Mutating a minibinder against a Flavobacteriaceae response regulator receiver domain-containing protein

Target sequence: MLKSICIVDDSSIFLFTAEKMISFLNLAEEVITFKNGEEALTYFKNLKNNEQQFPDLTLLDINMPKMNGWEFLEALKELSIKALNIYIVSSSVDPTDIEKSNMYDVLNGYLYKPLSPEILREVIENCN

Starting binder: SKIEKEKKRALKKAIELLREAAEKQNNKYLDKLVEFAKKQDAQDEEFLLDLTVLLAKVEYYPREELNKKIRELIKKFEARQ

Predicted complex (target, then binder):
Amino acid sequence: MLKSICIVDDSSIFLFTAEKMISFLNLAEEVITFKNGEEALTYFKNLKNNEQQFPDLTLLDINMPKMNGWEFLEALKELSIKALNIYIVSSSVDPTDIEKSNMYDVLNGYLYKPLSPEILREVIENCN
Amino acid sequence: SKIEKEKKRALKKAIELLREAAEKQNNKYLDKLVEFAKKQDAQDEEFLLDLTVLLAKVEYYPREELNKKIRELIKKFEARQ
Repeated sequence: MLKSICIVDDSSIFLFTAEKMISFLNLAEEVITFKNGEEALTYFKNLKNNEQQFPDLTLLDINMPKMNGWEFLEALKELSIKALNIYIVSSSVDPTDIEKSNMYDVLNGYLYKPLSPEILREVIENCN
Repeated sequence: SKIEKEKKRALKKAIELLREAAEKQNNKYLDKLVEFAKKQDAQDEEFLLDLTVLLAKVEYYPREELNKKIRELIKKFEARQ
């Protein structure tokens, strides 16, 4: 069981279903959600500035308004925010997206939508 | 008990919404399922998990495959009544 999971995705259905699956399976104590990268980045900046713990796991969508997933990852890199379990979660099977994800040391993997209870449990159990 | 009656009403309503979604092939009924699911607070976890797993698929599955899964879920819920 993780202490905290952060989910960044502009889909209300994805946020709802992911959060509910995590809750029903008792996979985390806290789930924190954001509908775009800009709000998520503000949260991460505040954690860094206050020397607080980052989420144990972050599920990050690519295609979002205001700040997409790639722009969010670039911002984390510029701020030297490390030691995070971040997975891309996307419906894209484009090889160029997968290759681009390999450019980010902070990423632990690339997951395809929809997420299942089985995949969520597997990812969360591997965060240690 | 009052909790048992509320669970039966929730299950019956879910079956109704699922039938309408499969029969009418209208995304509006899927939206109703989402709103219904959000209103189910301390409900039976198995029932709500099953519904949640279905709803996680609605944006990504072809309609024919989604309808098949909806019909399977209806049968599962009817067996619990």

The structures here were predicted, and every verdict on binding was computed from them rather than measured.

1. The Leu49Phe mutant was predicted to bind the target better than the starting design. Leu49, in the binder's third helix, had reached only the target's Phe24. Phenylalanine kept that contact and added Met21, Leu25 and Pro117, so the larger ring probably covered a hydrophobic patch that leucine had left partly open. This mutant became the running best.

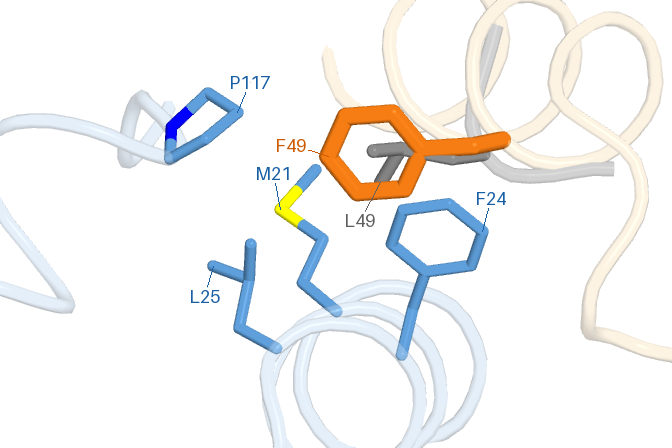
Leu49Phe beside the target's Met21, Phe24, Leu25 and Pro117, with the old side chain gray, the new one orange and target residues blue. Each close-up shows one of several predicted models, with close polar atoms joined by dashes; the description keeps to bonds found in a majority of the models.

2. Ala56Glu, when placed in the running best, shifted predicted binding sharply for the worse. Ala56, further along helix 3, had sat against the target's Thr17, whereas glutamate only grazed Thr17, Met21, Pro114 and Leu115. Binder Leu55 picked up target Phe16, but Phe49 lost Leu25 and Pro117, and binder Val53 lost Pro117 too. The longer side chain seemingly did not fit and disturbed the neighboring packing. Alanine stayed.

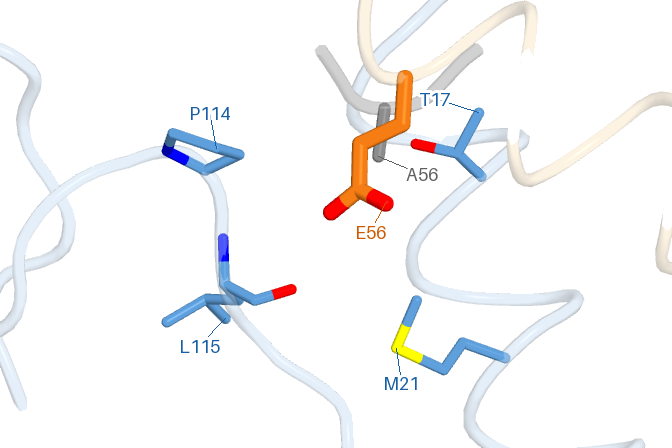
Ala56Glu with the target's Thr17, Met21, Pro114 and Leu115.

3. With Gln43Asn/Thr52Ile, modelled binding improved over the running best. Binder loop residue 43 went from brushing the target's Lys20 and Phe24 to brushing only Phe24. In helix 3, Thr52 had met target Thr17 and Met21, while isoleucine lay against Phe16, Thr17 and Lys20. Trading a hydroxyl for more hydrocarbon plausibly suited that surface, though neither mutation was tested alone. Both were carried forward.

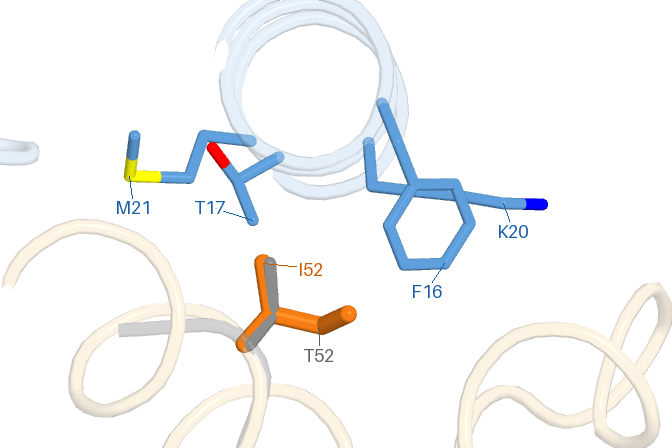
Thr52Ile with the target's Phe16, Thr17, Lys20 and Met21.

4. The predicted affinity of the Phe49Val mutant, set against the running best, came out behind. Valine held on to the target's Phe24 but gave up Met21, Leu25 and Pro117. Binder Ile52 gained contact with Met21 and Phe24, apparently without making up the loss. Taken with the original leucine, this suggested that position 49 needed enough reach to span the patch. Phe49 was retained.

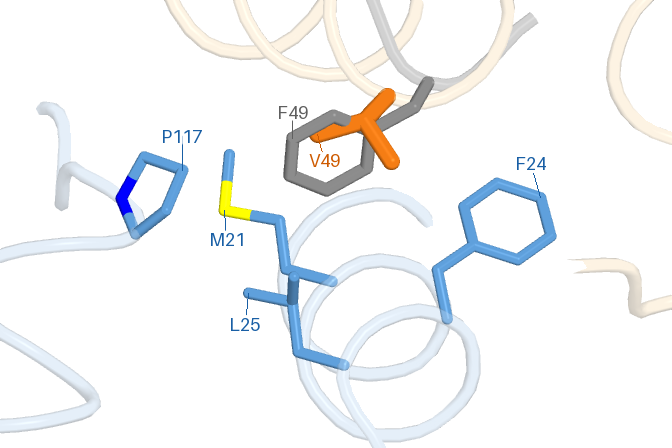
Phe49Val with the target's Met21, Phe24, Leu25 and Pro117.

5. Per the model, Tyr60Glu probably did not alter affinity for the target. Tyr60, in the loop after the binder's third helix, had rested against the target's Ser91, Lys113 and Pro114. Glutamate preserved the Lys113 and Pro114 contacts and formed a hydrogen bond with Ser91, which may have offset the missing ring. The running best was unchanged.

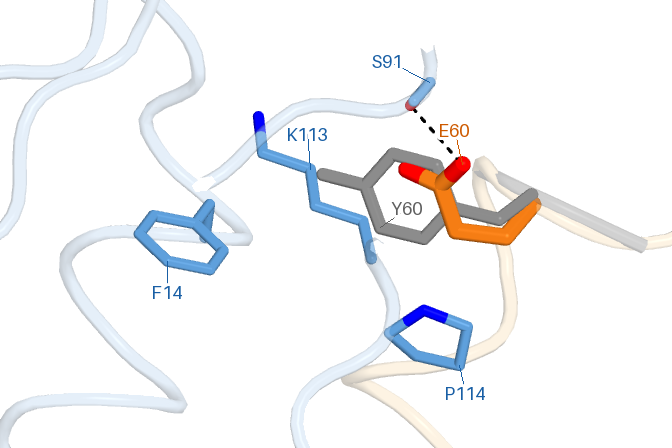
Tyr60Glu with the target's Phe14, Ser91, Lys113 and Pro114.

6. If I had to sum up the prediction for Asp44Phe in a word, it would be neutral. Asp44, in the loop before the binder's third helix, had only skimmed the target's Phe24, and phenylalanine found no lasting contact at all. An extra hydrophobic ring presumably offered little without a surface to settle on, and it was not adopted.

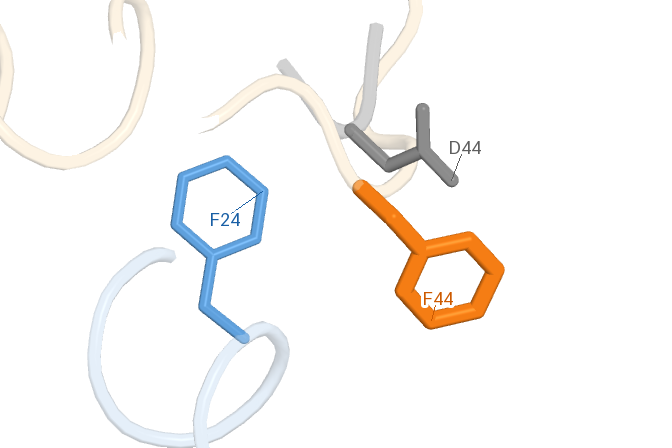
Asp44Phe with the target's Phe24.

7. The Tyr60Arg mutant was expected to bind less well than the running best. Arginine still met the target's Ser91 and Pro114 but lost Lys113, while binder Ile52 gained Met21. Tyrosine and glutamate had both stayed in touch with that lysine, so repulsion between positive charges was a reasonable explanation. Tyr60 remained.

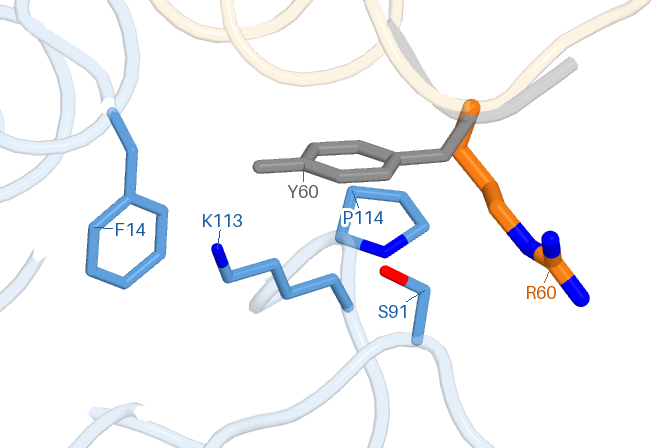
Tyr60Arg with the target's Phe14, Ser91, Lys113 and Pro114.

8. Putting Ala37Leu/Val53Arg into the running best caused a large unfavorable shift in computed binding. In the binder's second helix, Leu37 touched the target's Phe16 just as alanine had. In helix 3, Arg53 lost valine's contact with target Pro117 and found no replacement. Binder Val34 gained Phe16 and Ile52 gained Met21, but Phe49 lost Met21 and Leu25, and Lys57 lost Pro114. I suspected the long, charged arginine beside a hydrophobic patch, although the pairing left the blame uncertain. Both mutations were dropped.

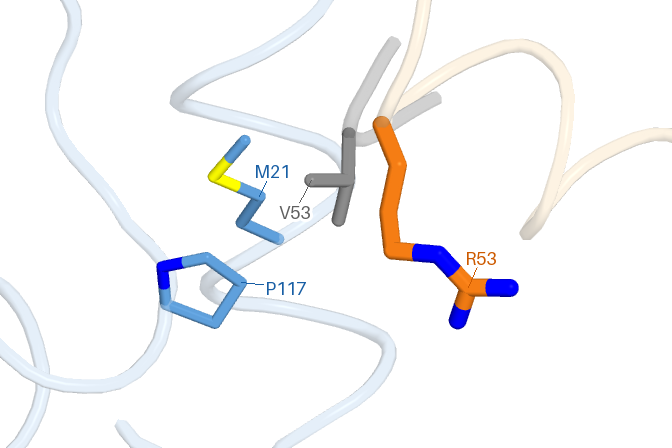
Val53Arg with the target's Met21 and Pro117.

9. For Asn43Asp/Leu48Phe, predicted binding held steady versus the running best. The binder's Asn43 had grazed the target's Phe24, and Leu48 in helix 3 had leaned on it, but neither replacement stayed in contact with the target. Those contacts may have been peripheral, with Phe49 already covering Phe24. The pair was not kept.

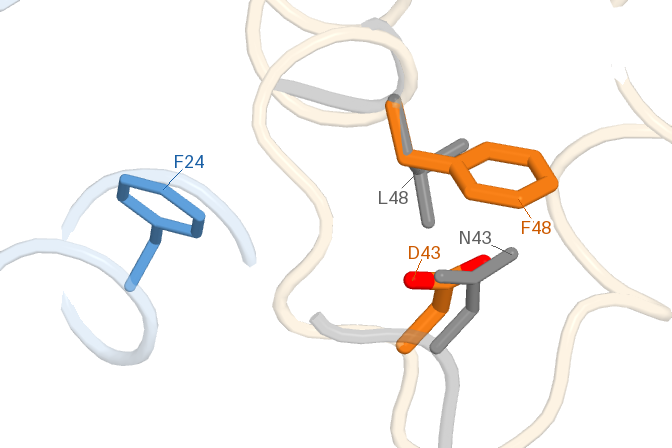
Asn43Asp/Leu48Phe with the target's Phe24.

10. The modelled affinity of the Val34Ile mutant came out even with the running best. Valine and isoleucine at this position in the binder's second helix both touched the target's Ile13. The added carbon reached no new partner, which probably explained the tie, and Val34 stayed.

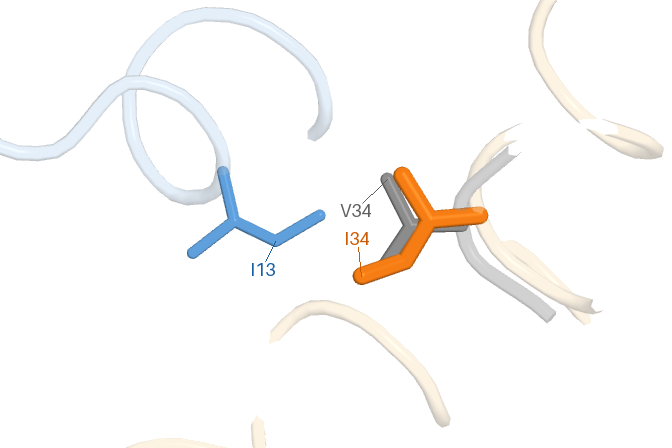
Val34Ile with the target's Ile13.

11. According to the model, Gln25Arg boosted affinity for the target. Neither side chain at this site in the binder's first helix made a persistent target contact, yet the interface rearranged. In helix 1, binder Lys13 and Ala14 now met target Phe16, and binder Leu17 met target Ile13. In helix 2, Val34 let go of Ile13, and Ala37 and Lys38 let go of Phe16. The gain may have come from helix 1 taking over this surface, but the contacts did not show why arginine caused that. This mutant became the running best.

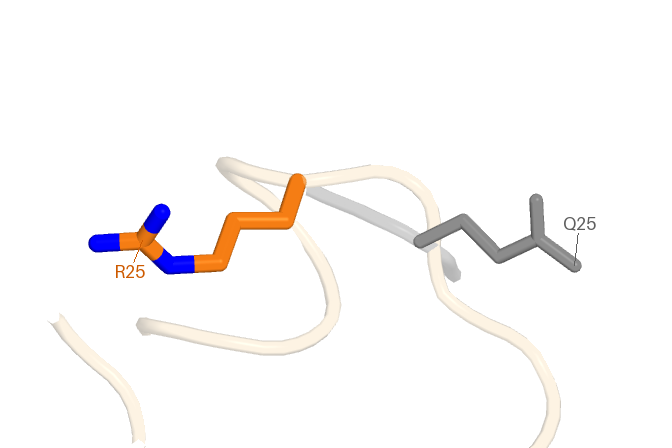
Gln25Arg, with the old binder overlaid on the new pose and no target residue near enough to draw.

12. Summed up briefly, the prediction for Leu17Phe/Lys57Ile was much worse. The binder's Leu17 had nestled against the target's Ile13 and Phe16, and Lys57 in helix 3 had lightly touched Pro114. Neither new side chain held a target contact, and binder Tyr61 also lost Pro114. The ring may have been too bulky for leucine's place, but the two effects could not be separated. Both mutations were discarded.

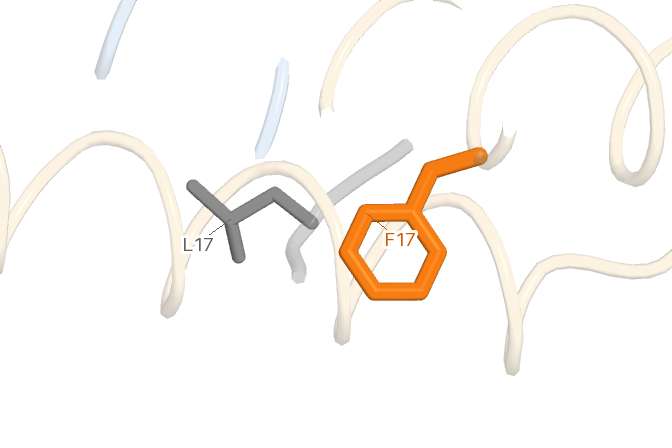
Leu17Phe, with the old binder overlaid on the new pose and no target residue within drawing range.

13. The Tyr60Gln mutant was predicted to bind about as well as the running best. Glutamine gave up the target's Ser91 but kept Lys113 and Pro114, and binder Lys57 settled against Pro114. Tyrosine, glutamate and glutamine all kept the Lys113 contact that arginine had lost, suggesting that compatibility with this lysine mattered more than an aromatic ring. Tyr60 was left in place.

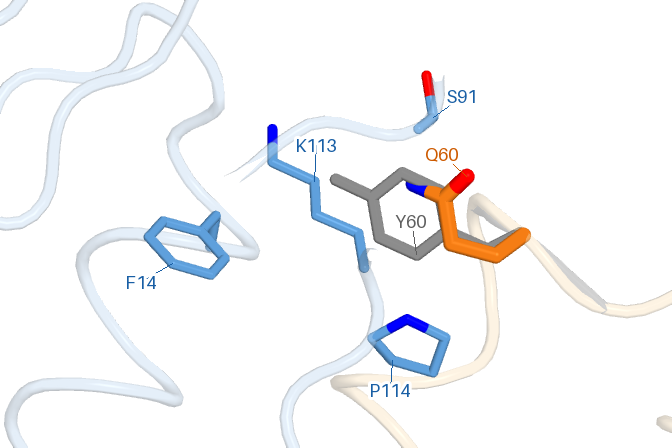
Tyr60Gln with the target's Phe14, Ser91, Lys113 and Pro114.

14. Ala56Ile, introduced into the running best, moved predicted binding strongly in the unfavorable direction. Isoleucine added the target's Met21 and Pro114 to alanine's Thr17 contact, but the binder shifted position. Its helix 1 residues Lys13, Ala14 and Leu17 lost contacts with target Phe16 or Ile13. Binder Val34 met those two instead, and Asp31 hydrogen-bonded to target Ser12. Since charged and hydrophobic replacements had both fared badly, size was the likely problem at position 56. Alanine stayed.

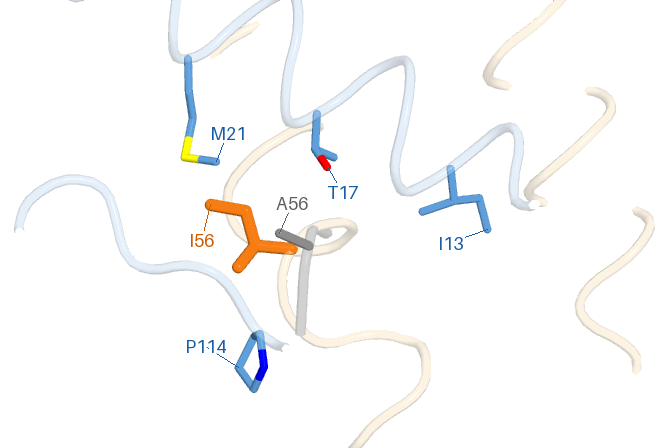
Ala56Ile with the target's Ile13, Thr17, Met21 and Pro114.

15. With Ala10Ser, computed binding stayed level with the running best. Ala10, in the binder's first helix, had touched the target's Lys20. Serine kept that contact and added a hydrogen bond, while binder Glu6 formed a salt bridge to the same lysine. Such polar bonds compete with water, which may be why they brought no clear gain. The mutation was not carried forward.

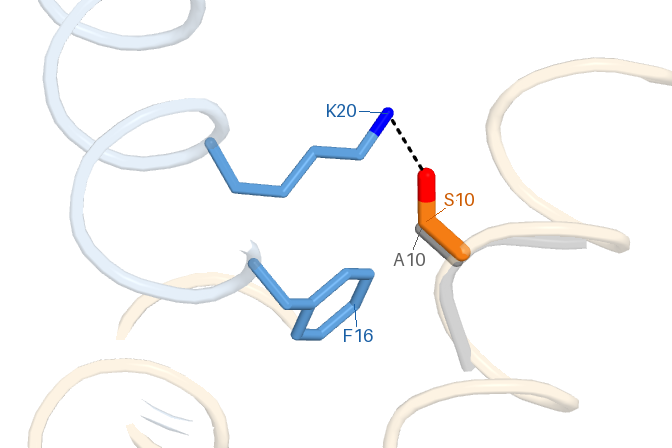
Ala10Ser with the target's Phe16 and Lys20.

16. The expected affinity of the Lys57Val mutant roughly matched the running best. Valine sat more firmly against the target's Pro114 than lysine had. In the adjoining binder loop, however, Glu59 lost its hydrogen bond to target Ser11, Tyr60 lost Ser91, and Tyr61 lost Pro114. The gain and losses may have cancelled, and Lys57 remained.

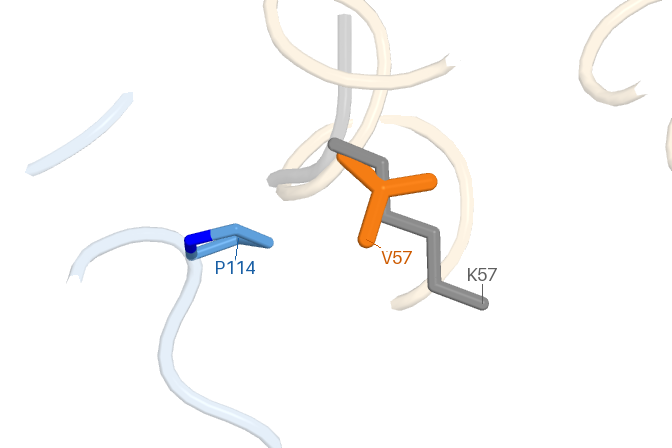
Lys57Val with the target's Pro114.

17. In the model, Val53Phe/Lys57Glu greatly lowered affinity for the target. The binder's Phe53 touched the target's Met21 and Pro117, as valine had, and Glu57 made fuller contact with Pro114 than lysine. These contacts did not explain the drop. Crowding at 53 and the charge reversal at 57 were both possible causes, and neither mutation was kept.

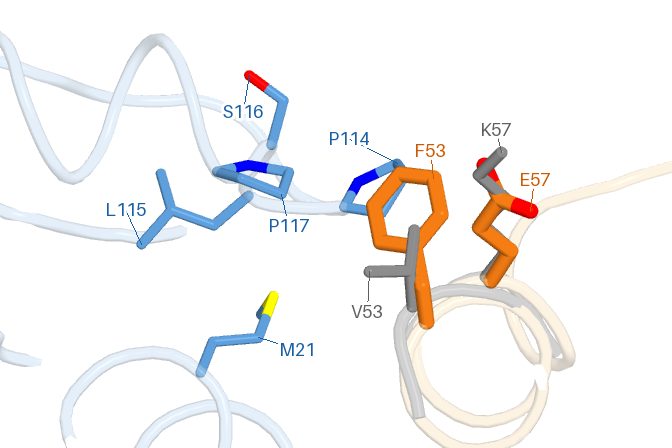
Val53Phe/Lys57Glu with the target's Met21, Pro114, Leu115, Ser116 and Pro117.

The best design overall was mutant 11, carrying Gln25Arg/Gln43Asn/Leu49Phe/Thr52Ile. It was predicted to bind far better than the starting design, and its interface was modelled with confidence.

Final binder: SKIEKEKKRALKKAIELLREAAEKRNNKYLDKLVEFAKKQDANDEEFLFDLIVLLAKVEYYPREELNKKIRELIKKFEARQ

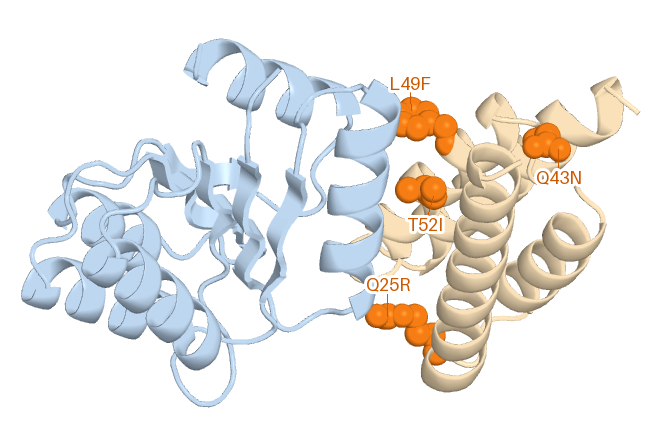
The final complex, with the target pale blue, the binder pale orange and side chains that differ from the start shown as orange spheres.

Against this target, the predictions favored a well-fitted hydrophobic face on binder helix 3. Position 49 did best with a large aromatic side chain spanning the target's Met21, Phe24, Leu25 and Pro117. Binder Ile52, Val53 and Leu55 extended that face, with Leu48 at its edge, and position 56 favored a small alanine against target Thr17. With Arg25 present, binder helix 1 covered the target's Ile13 and Phe16 through Lys13, Ala14 and Leu17. In the binder's loop, Glu59 hydrogen-bonded to target Ser11, Tyr61 met Pro114, and position 60 accepted tyrosine, glutamate or glutamine.

The predictions argued against a smaller side chain at binder position 49, a larger one at 56, and arginine at 60 beside the target's Lys113. Bulkier residues at 17 and 53 also looked risky, though they were tried only in double mutants. Extra rings near the interface edge and extra polar bonds to target Lys20 brought no predicted advantage.